A tryptophan near the N terminus marked one side of the binding site on the target, a deazaflavin-dependent oxidoreductase of the nitroreductase family. Around it lay hydrophobic helical surfaces, a polar stretch and several arginines. All structures and binding effects described here were computed, and none was tested by experiment.

Target sequence: MLLDLWRRQVRWMYRTGRPNALARFLNGLSARQYAAGLAPAHWVTLEVPGRRSGRLLAVPLVVADHDGGRYLVSMLGERVNWVANVRAAGGRAVLRHGRPEPVRLVDVPVPDRPPILRRHLALAPGARPHVPVDRHAPEAEFARIAADLPVFRILPDPPA

Starting minibinder: MTKDEIYKRLMRAVFRMMEAAAAEDDEAEERYWKTARRLLKELLKAPDFSEGEFLKALLAMFQATGASDVFGGLSDD

A model of the two together, with the target as the first chain:
Amino acid sequence: MLLDLWRRQVRWMYRTGRPNALARFLNGLSARQYAAGLAPAHWVTLEVPGRRSGRLLAVPLVVADHDGGRYLVSMLGERVNWVANVRAAGGRAVLRHGRPEPVRLVDVPVPDRPPILRRHLALAPGARPHVPVDRHAPEAEFARIAADLPVFRILPDPPA
Amino acid sequence: MTKDEIYKRLMRAVFRMMEAAAAEDDEAEERYWKTARRLLKELLKAPDFSEGEFLKALLAMFQATGASDVFGGLSDD
């Protein structure tokens, strides 16, 4: 009963594609926890300046690993704030999991996205109900949605 | 068990579930998810359950369901 009500509340918090105040609060706590390294290594906090406010924003994300590369994925598509802020910053940001890691985020071409999207879906159980492709599906199924889902490769960006 | 001990075990179960997901171990992922649900029920039944314990339970379930990754894309600019 309570867990079913909780699942309905989470779907309510997300039903418009936008978080309500409670979801924003819980995201803030998660961002602090992941930035402190208090989660498995794939769970990190992205720090990037807001393109309009200039304030440093902290976004809890998961890093997808694939063939020796590390990637960030937007399962909500191109029209999300962290993607826009990353692009406004020229791909420069900081990933934090205990320690700051300066990075450059580079777009992955559409044909290369499918295996990364699958890996992200494996890592992110909460995204699974909202994506029309099962995490066990062949890569061809991911290719059908790849153009709509930005993927960034994580590269080092050491201080000059 | 105290409320603090239940909470710590709940967060450990969520941590283990995340590790199992990363390892793509579906059986372990499901097992830790079931453990997290059981510990959440125990936390909510505890005598002296407080507003602070409710927030702890919400955070644990928010992370266990992966909602933080989904909602992270929608944060303020």

The 77-residue binder touched the target with all four helices. Helix 3 lay against the target's Trp6 and Leu26, helix 4 reached its Pro60 and Leu76, and acidic side chains paired with its arginines. Each mutant was compared with the best design up to that point, called the parent sequence.

## Mutant 1: L58Y and D77S

The binder's Leu58 packed against target Trp6 and Leu22, while its terminal Asp77 formed salt bridges with target Arg51 and Arg52. Replacing both left predicted binding essentially unchanged, and the parent sequence stayed. Tyr58 still met Trp6 and added a hydrogen bond to target Gln9, whereas Ser77 made no lasting contact. A gain and a loss may have cancelled, or neither mattered much.

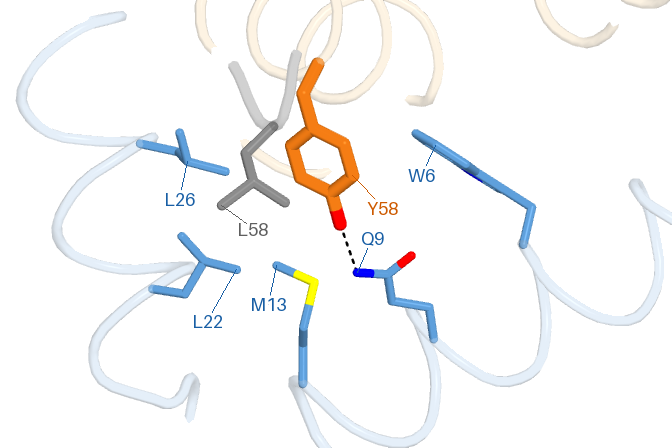
L58Y near target Trp6, Gln9 and Leu26, with the old side chain gray, the new one orange and target residues blue. In every panel, a dashed line is a polar contact in that particular model; the text counts only contacts that most of the models share.

## Mutant 2: D77I

Binder Asp77, which also rested against target Asn81, became isoleucine. This was predicted to diminish binding and was not kept. Ile77 only grazed Asn81, and binder Gly73 and Ser75 lost their backbone hydrogen bonds to that residue. A branched hydrocarbon probably suited this polar surface poorly.

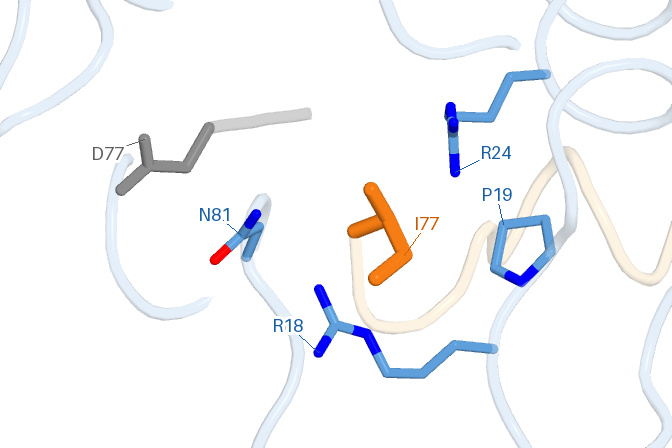
D77I near target Arg24 and Asn81, with the old binder laid onto the new pose.

## Mutant 3: A21G and F62L

Binder Ala21 lay at the fringe of the interface near target Arg119, while Phe62 packed against target Trp6, Leu26 and Asn27. The double mutant was far inferior by the score and was discarded. No reliable bound arrangement emerged. Glycine can destabilize a helix and leucine lacks a flat ring, but the two effects could not be separated.

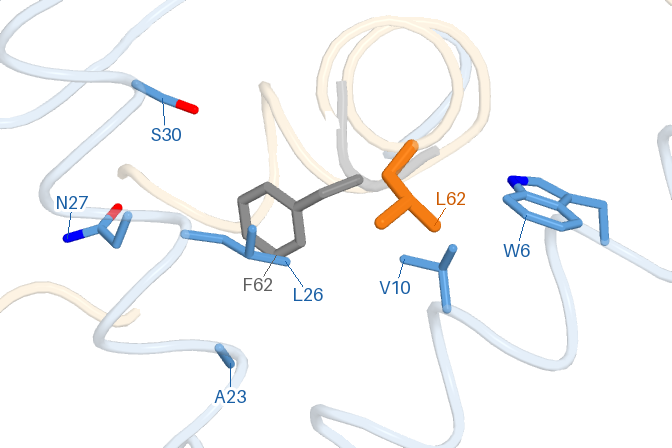
F62L near target Trp6, Leu26 and Asn27.

## Mutant 4: R37M

Arg37, in binder helix 2, had no persistent target partner. Methionine there gave a poorer predicted binder, so arginine remained. Met37 reached target Leu2, but binder Phe62 lost target Trp6, and helix 1 lost contacts with target Ala39 and Pro40. The added hydrophobic contact apparently did not repay those losses.

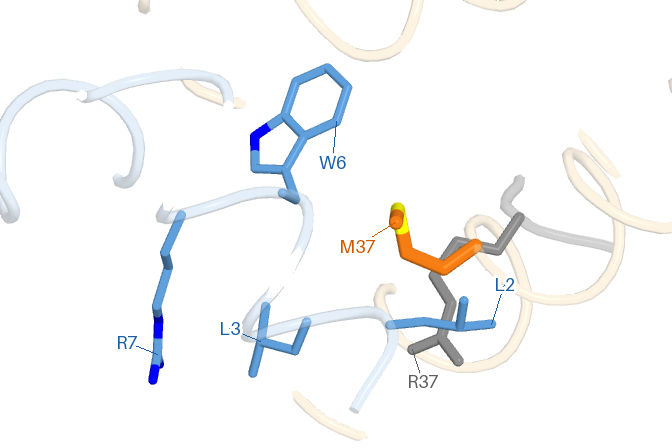
R37M near target Leu2, Leu3 and Trp6.

## Mutant 5: E29Y and G72L

Binder Glu29 formed a salt bridge with target Arg128, and Gly72 sat close to target Asn27, Val59 and Pro60. The predicted effect of changing both was negative, and neither was retained. Tyr29 traded the salt bridge for packing on target Leu3 and Pro125, Leu72 met Asn27, and the binder shifted. Either the lost charge or the added bulk could have been responsible.

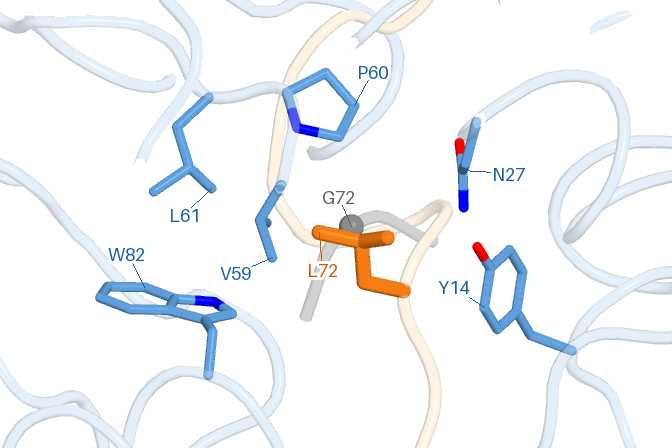
G72L near target Asn27, Val59 and Pro60.

## Mutant 6: M18Q

Met18, in binder helix 1, lay against target Pro40 and Trp43. Glutamine was predicted to boost binding, and this mutant became the parent sequence. Gln18 kept Trp43, while helix 1 released Pro40. Binder Gln63 gained packing with target Ser30 and Trp43, and binder Asp69 with target Leu61. The benefit may therefore have come from closer seating of helices 3 and 4.

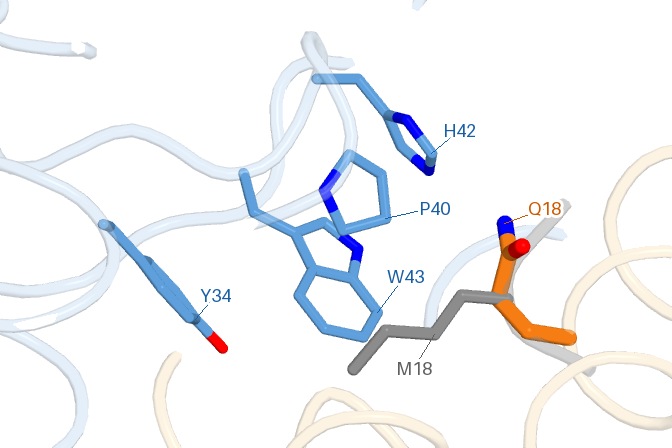
M18Q near target Pro40 and Trp43.

## Mutant 7: E29D and T65A

Binder Glu29 paired with target Arg128, and Thr65 made a backbone-to-backbone hydrogen bond with target Gly126. Shortening both produced a much poorer predicted binder, which was set aside. Asp29 retained the salt bridge, but Ala65 lost the hydrogen bond, and binder Asp69 lost its bond to target His120. The junction of helices 3 and 4 seemed to loosen, though neither change could be blamed alone.

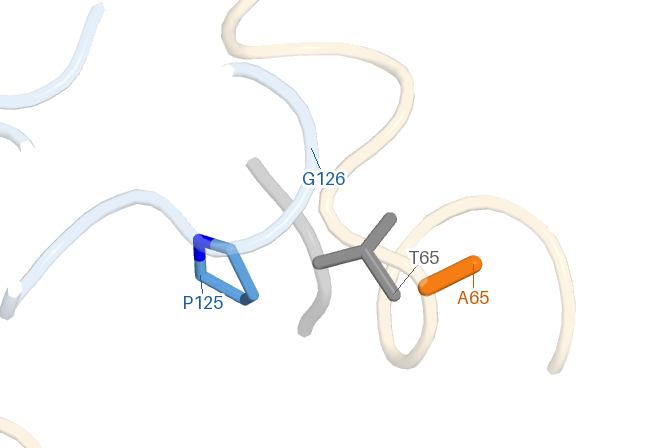
T65A beside target Pro125 and Gly126.

## Mutant 8: A64M and F71R

Binder Ala64 only brushed target Trp43 and Pro125, whereas Phe71 packed against target Met13, Pro19 and Ala23. The predicted effect was neutral, and the parent sequence stood. Met64 found no stable partner, Arg71 skimmed target Tyr14 and Leu76, and the binder moved. Renewed helix 1 contacts with target Pro40 and Trp43 may have offset the lost aromatic packing.

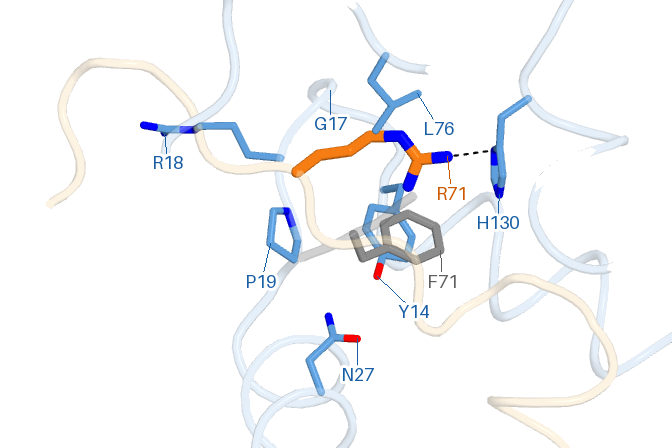
F71R near target Tyr14, Pro19 and Leu76.

## Mutant 9: E24N and L74I

Binder Glu24 formed salt bridges with target Arg118 and Arg119, and Leu74 lay against target Pro19, Leu76 and nearby residues. Together the changes were predicted to diminish binding sharply, and both were dropped. Ile74 preserved the leucine's contacts, while Asn24 turned toward target Arg135 and His136. The lost charge was the likelier cause, although it was not tested separately.

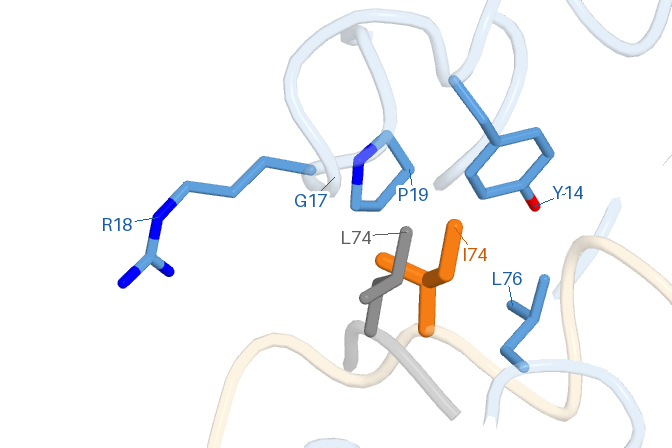
L74I near target Tyr14, Pro19 and Leu76.

## Mutant 10: S75L and D77E

The backbone of binder Ser75 bonded to target Asn81. In this parent sequence, Asp77 hydrogen-bonded to target Ser53 and the Arg51 backbone. The mutant was about level by the score and was not adopted. Leu75 packed against target Pro19, Arg24 and Asn27, while Glu77 scarcely reached Asn81. The tail appeared to exchange polar contacts for packing of similar value.

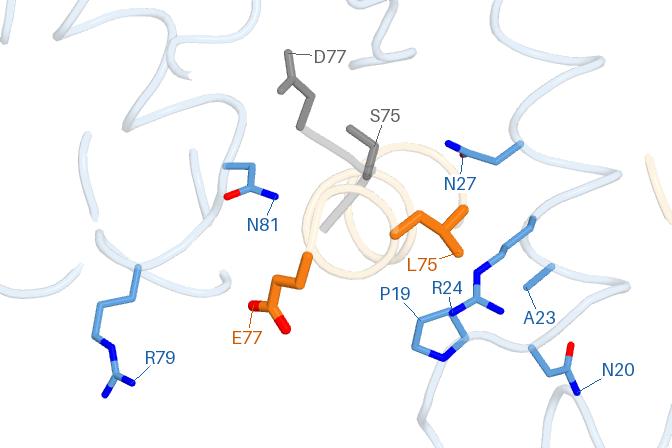
D77E and S75L near target Pro19, Arg24, Asn27 and Asn81, with the old binder laid onto the new pose.

## Mutant 11: G72S and D77E

Binder Gly72 made only glancing contact with target Asn27, Val59 and Trp82, and Asp77 lay along target Gly50, Arg51, Ser53 and Leu57. This pair gave a better predicted binder, and both changes entered the parent sequence. Ser72 hydrogen-bonded to Asn27 and the backbone of target Pro60, while packing against Val59. Glu77 kept Leu57 and bonded through its backbone to target Asn85. A small hydroxyl bridging two polar partners was a plausible source of the gain, but the changes were not separated.

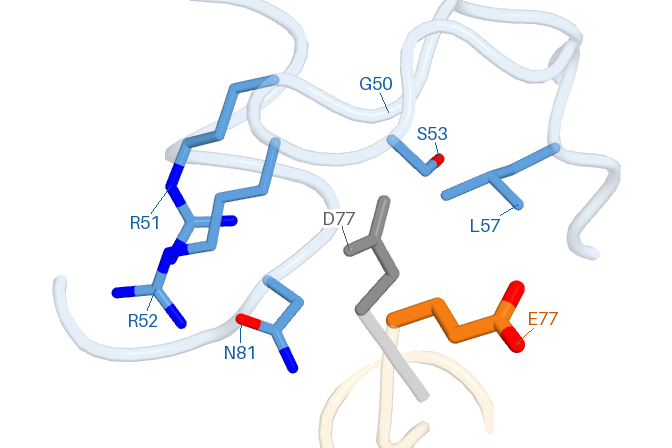
D77E near target Arg51, Ser53 and Leu57.

## Mutant 12: A64F and S72M

Binder Ala64 lay loosely near target Trp43, and Ser72 linked target Asn27 and Pro60. Enlarging both had a strongly negative predicted effect, so the parent sequence was kept. Phe64 hardly engaged Trp43, and Met72 touched Asn27 without either hydrogen bond. The binder shifted and its Gln63 lost a bond to target Ser30, suggesting crowding at one or both positions.

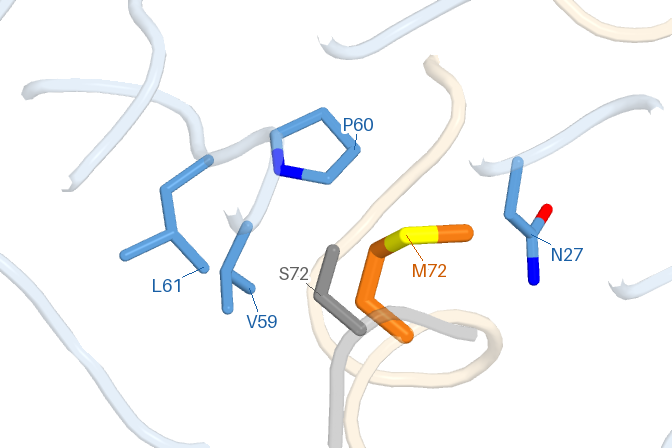
S72M near target Asn27, Val59 and Pro60.

## Mutant 13: F62I

Binder Phe62 now rested against target Met13, Ala23, Leu26 and Asn27. With isoleucine there, the design was far inferior by the score and went no further. Ile62 packed only against target Trp6, and neighboring binder Gln63 lost target Tyr34 and Trp43. A branched aliphatic side chain probably could not fill the ring's place, consistent with the leucine in mutant 3.

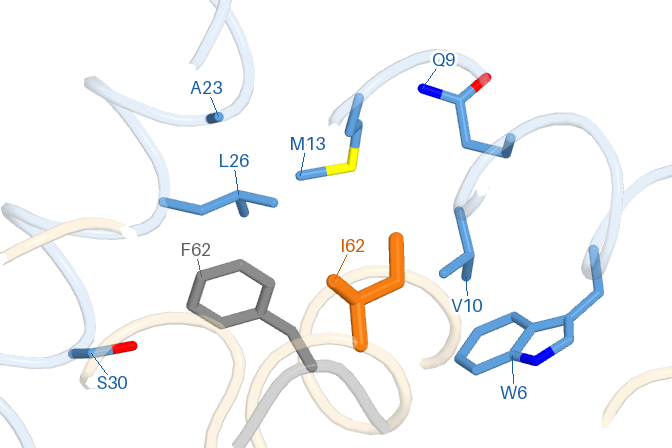
F62I near target Trp6, Met13 and Leu26.

## Mutant 14: F62H

The same Phe62, with its ring beside target Leu26 and Asn27, became histidine. The change was predicted to boost binding and was carried into the parent sequence. His62 retained Leu26 and hydrogen-bonded to Asn27, which also gained a bond to the backbone of binder Ser68. Imidazole likely suited this mixed surface because it combines a flat face for packing with nitrogens for hydrogen bonding.

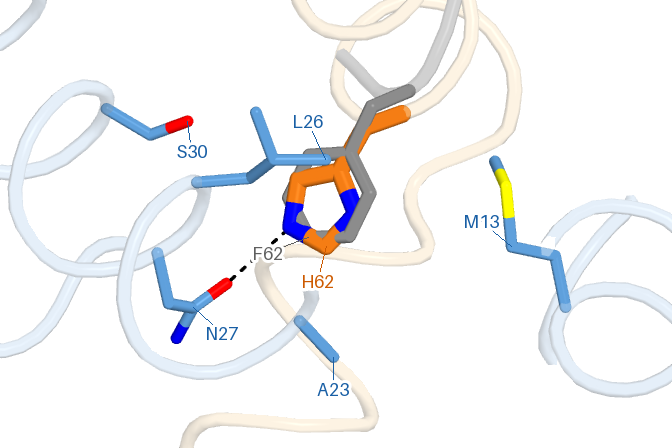
F62H near target Leu26, Asn27 and Ser30.

## Mutant 15: E29D

Binder Glu29, the partner of target Arg128, was shortened on its own. The result was a much poorer predicted binder, and glutamate stayed. Asp29 lost Arg128, and binder Glu24 lost its salt bridge to target Arg118. Aspartate had reached Arg128 in mutant 7, which also fared badly, so glutamate's extra length may have allowed pairing without disturbing other contacts.

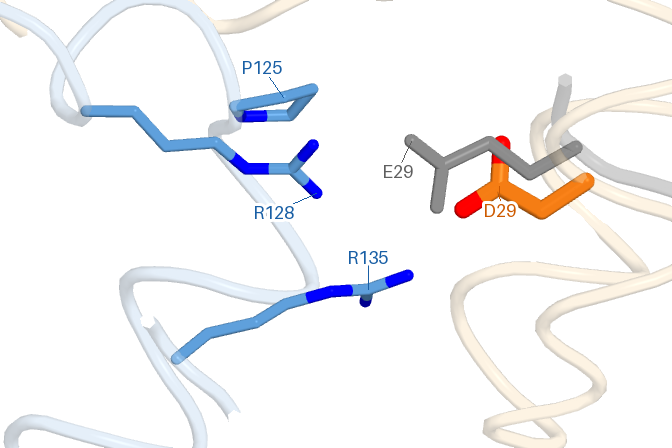
E29D near target Arg128 and Arg135.

## Mutant 16: S72L

Binder Ser72, hydrogen-bonded to target Asn27 and Pro60, became leucine. Predicted binding was greatly diminished, and the change was rejected. Leu72 packed against Asn27, Val59 and Pro60 but made neither bond. The binder shifted, and its Leu44 and Phe54 lost target Trp6. Every mutant with a large residue at position 72 had moved, suggesting a space too tight for such side chains.

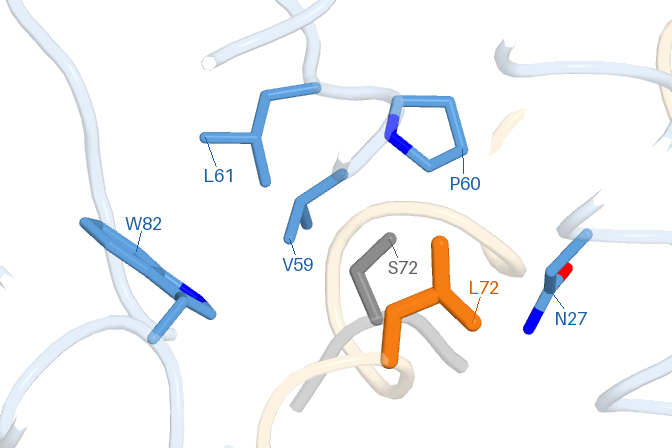
S72L near target Asn27, Val59 and Pro60.

## Mutant 17: D76E

Binder Asp76 hydrogen-bonded through its backbone to target Asn81. Glutamate made no appreciable difference by the score, so aspartate remained. Glu76 formed the same bond, as might be expected of a contact that did not use the side chain.

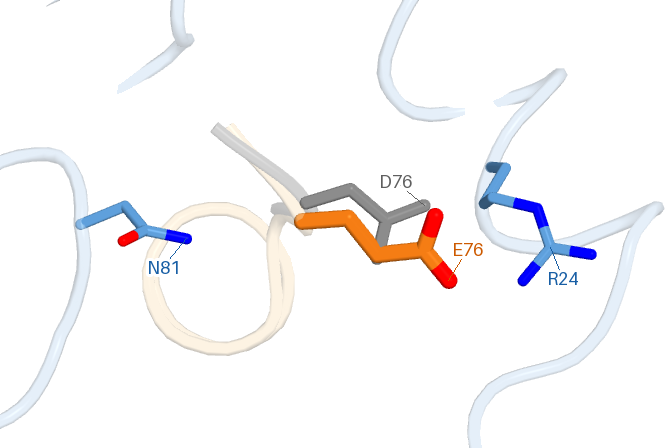
D76E near target Arg24 and Asn81.

## Mutant 18: T65S

Binder Thr65, whose backbone bonded to target Gly126, lost its methyl group. The predicted effect was strongly negative, and threonine was retained. Ser65 kept the bond, so local contacts did not explain the result. Farther away, binder Trp33 lost target Tyr14 and binder Leu44 lost target Trp6. Threonine may have helped position the helices in a way that neither serine nor alanine could.

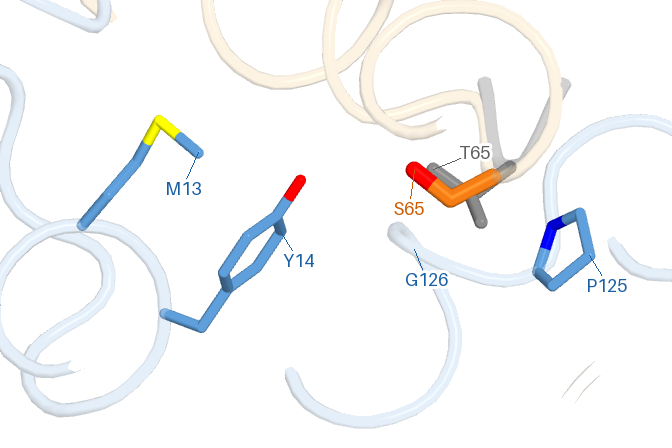
T65S near target Pro125 and Gly126.

## Mutant 19: E77H

Binder Glu77 now formed a salt bridge with target Arg55 and lay against target Leu57. Histidine gave an equivalent predicted binder, leaving the parent sequence in place. His77 gave up both contacts and only brushed target Asn81. The terminal salt bridge therefore seemed dispensable, in keeping with the serine of mutant 1.

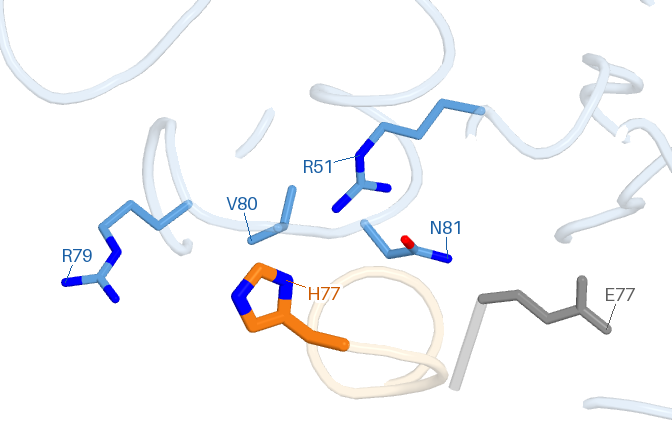
E77H near target Val80 and Asn81, with the old binder laid onto the new pose.

## The resulting design

The best design was mutant 14, which carried M18Q, F62H, G72S and D77E. It was a far better predicted binder than the starting sequence, and its interface was modeled with confidence.

Final sequence: MTKDEIYKRLMRAVFRMQEAAAAEDDEAEERYWKTARRLLKELLKAPDFSEGEFLKALLAMHQATGASDVFSGLSDE

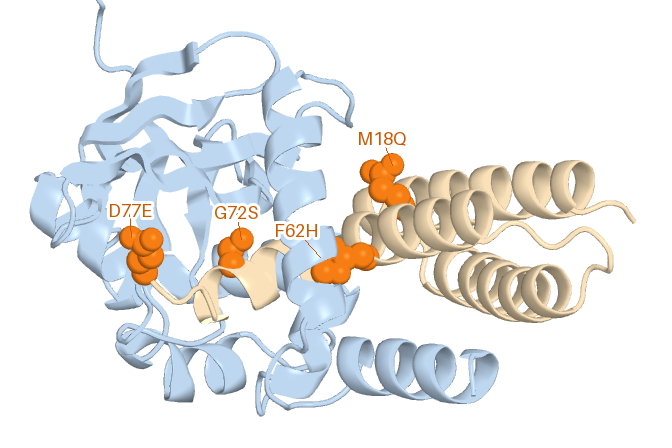
The final complex, with the target pale blue, the binder pale orange and side chains that differ from the start as orange spheres.

## What the predictions favored

The predictions favored precise polar contacts amid hydrophobic packing. Target Asn27 was central, bonding to binder His62, Ser72 and the Ser68 backbone. Position 62 did best with a flat, polar ring and position 72 with a small hydroxyl. Nearby, binder Gln63 bonded to target Ser30 and Gln33, and binder Asp69 to target His120 and the Val62 backbone. Binder Leu44, Phe54 and Leu58 covered target Trp6, while binder Leu59 met target Leu26 and Leu29.

At the edges, the models favored glutamate at binder positions 24 and 29, facing target Arg118, Arg119 and Arg128, although position 24 was changed only in a pair. They also preferred threonine at 65, beside target Gly126, and glutamine over methionine at 18, beside target Trp43. The binder's tail was comparatively tolerant.

The changes to avoid, by these predictions, were aliphatic residues at 62, bulk at 72, shorter side chains at 29 or 65, methionine at 37 and isoleucine at 77.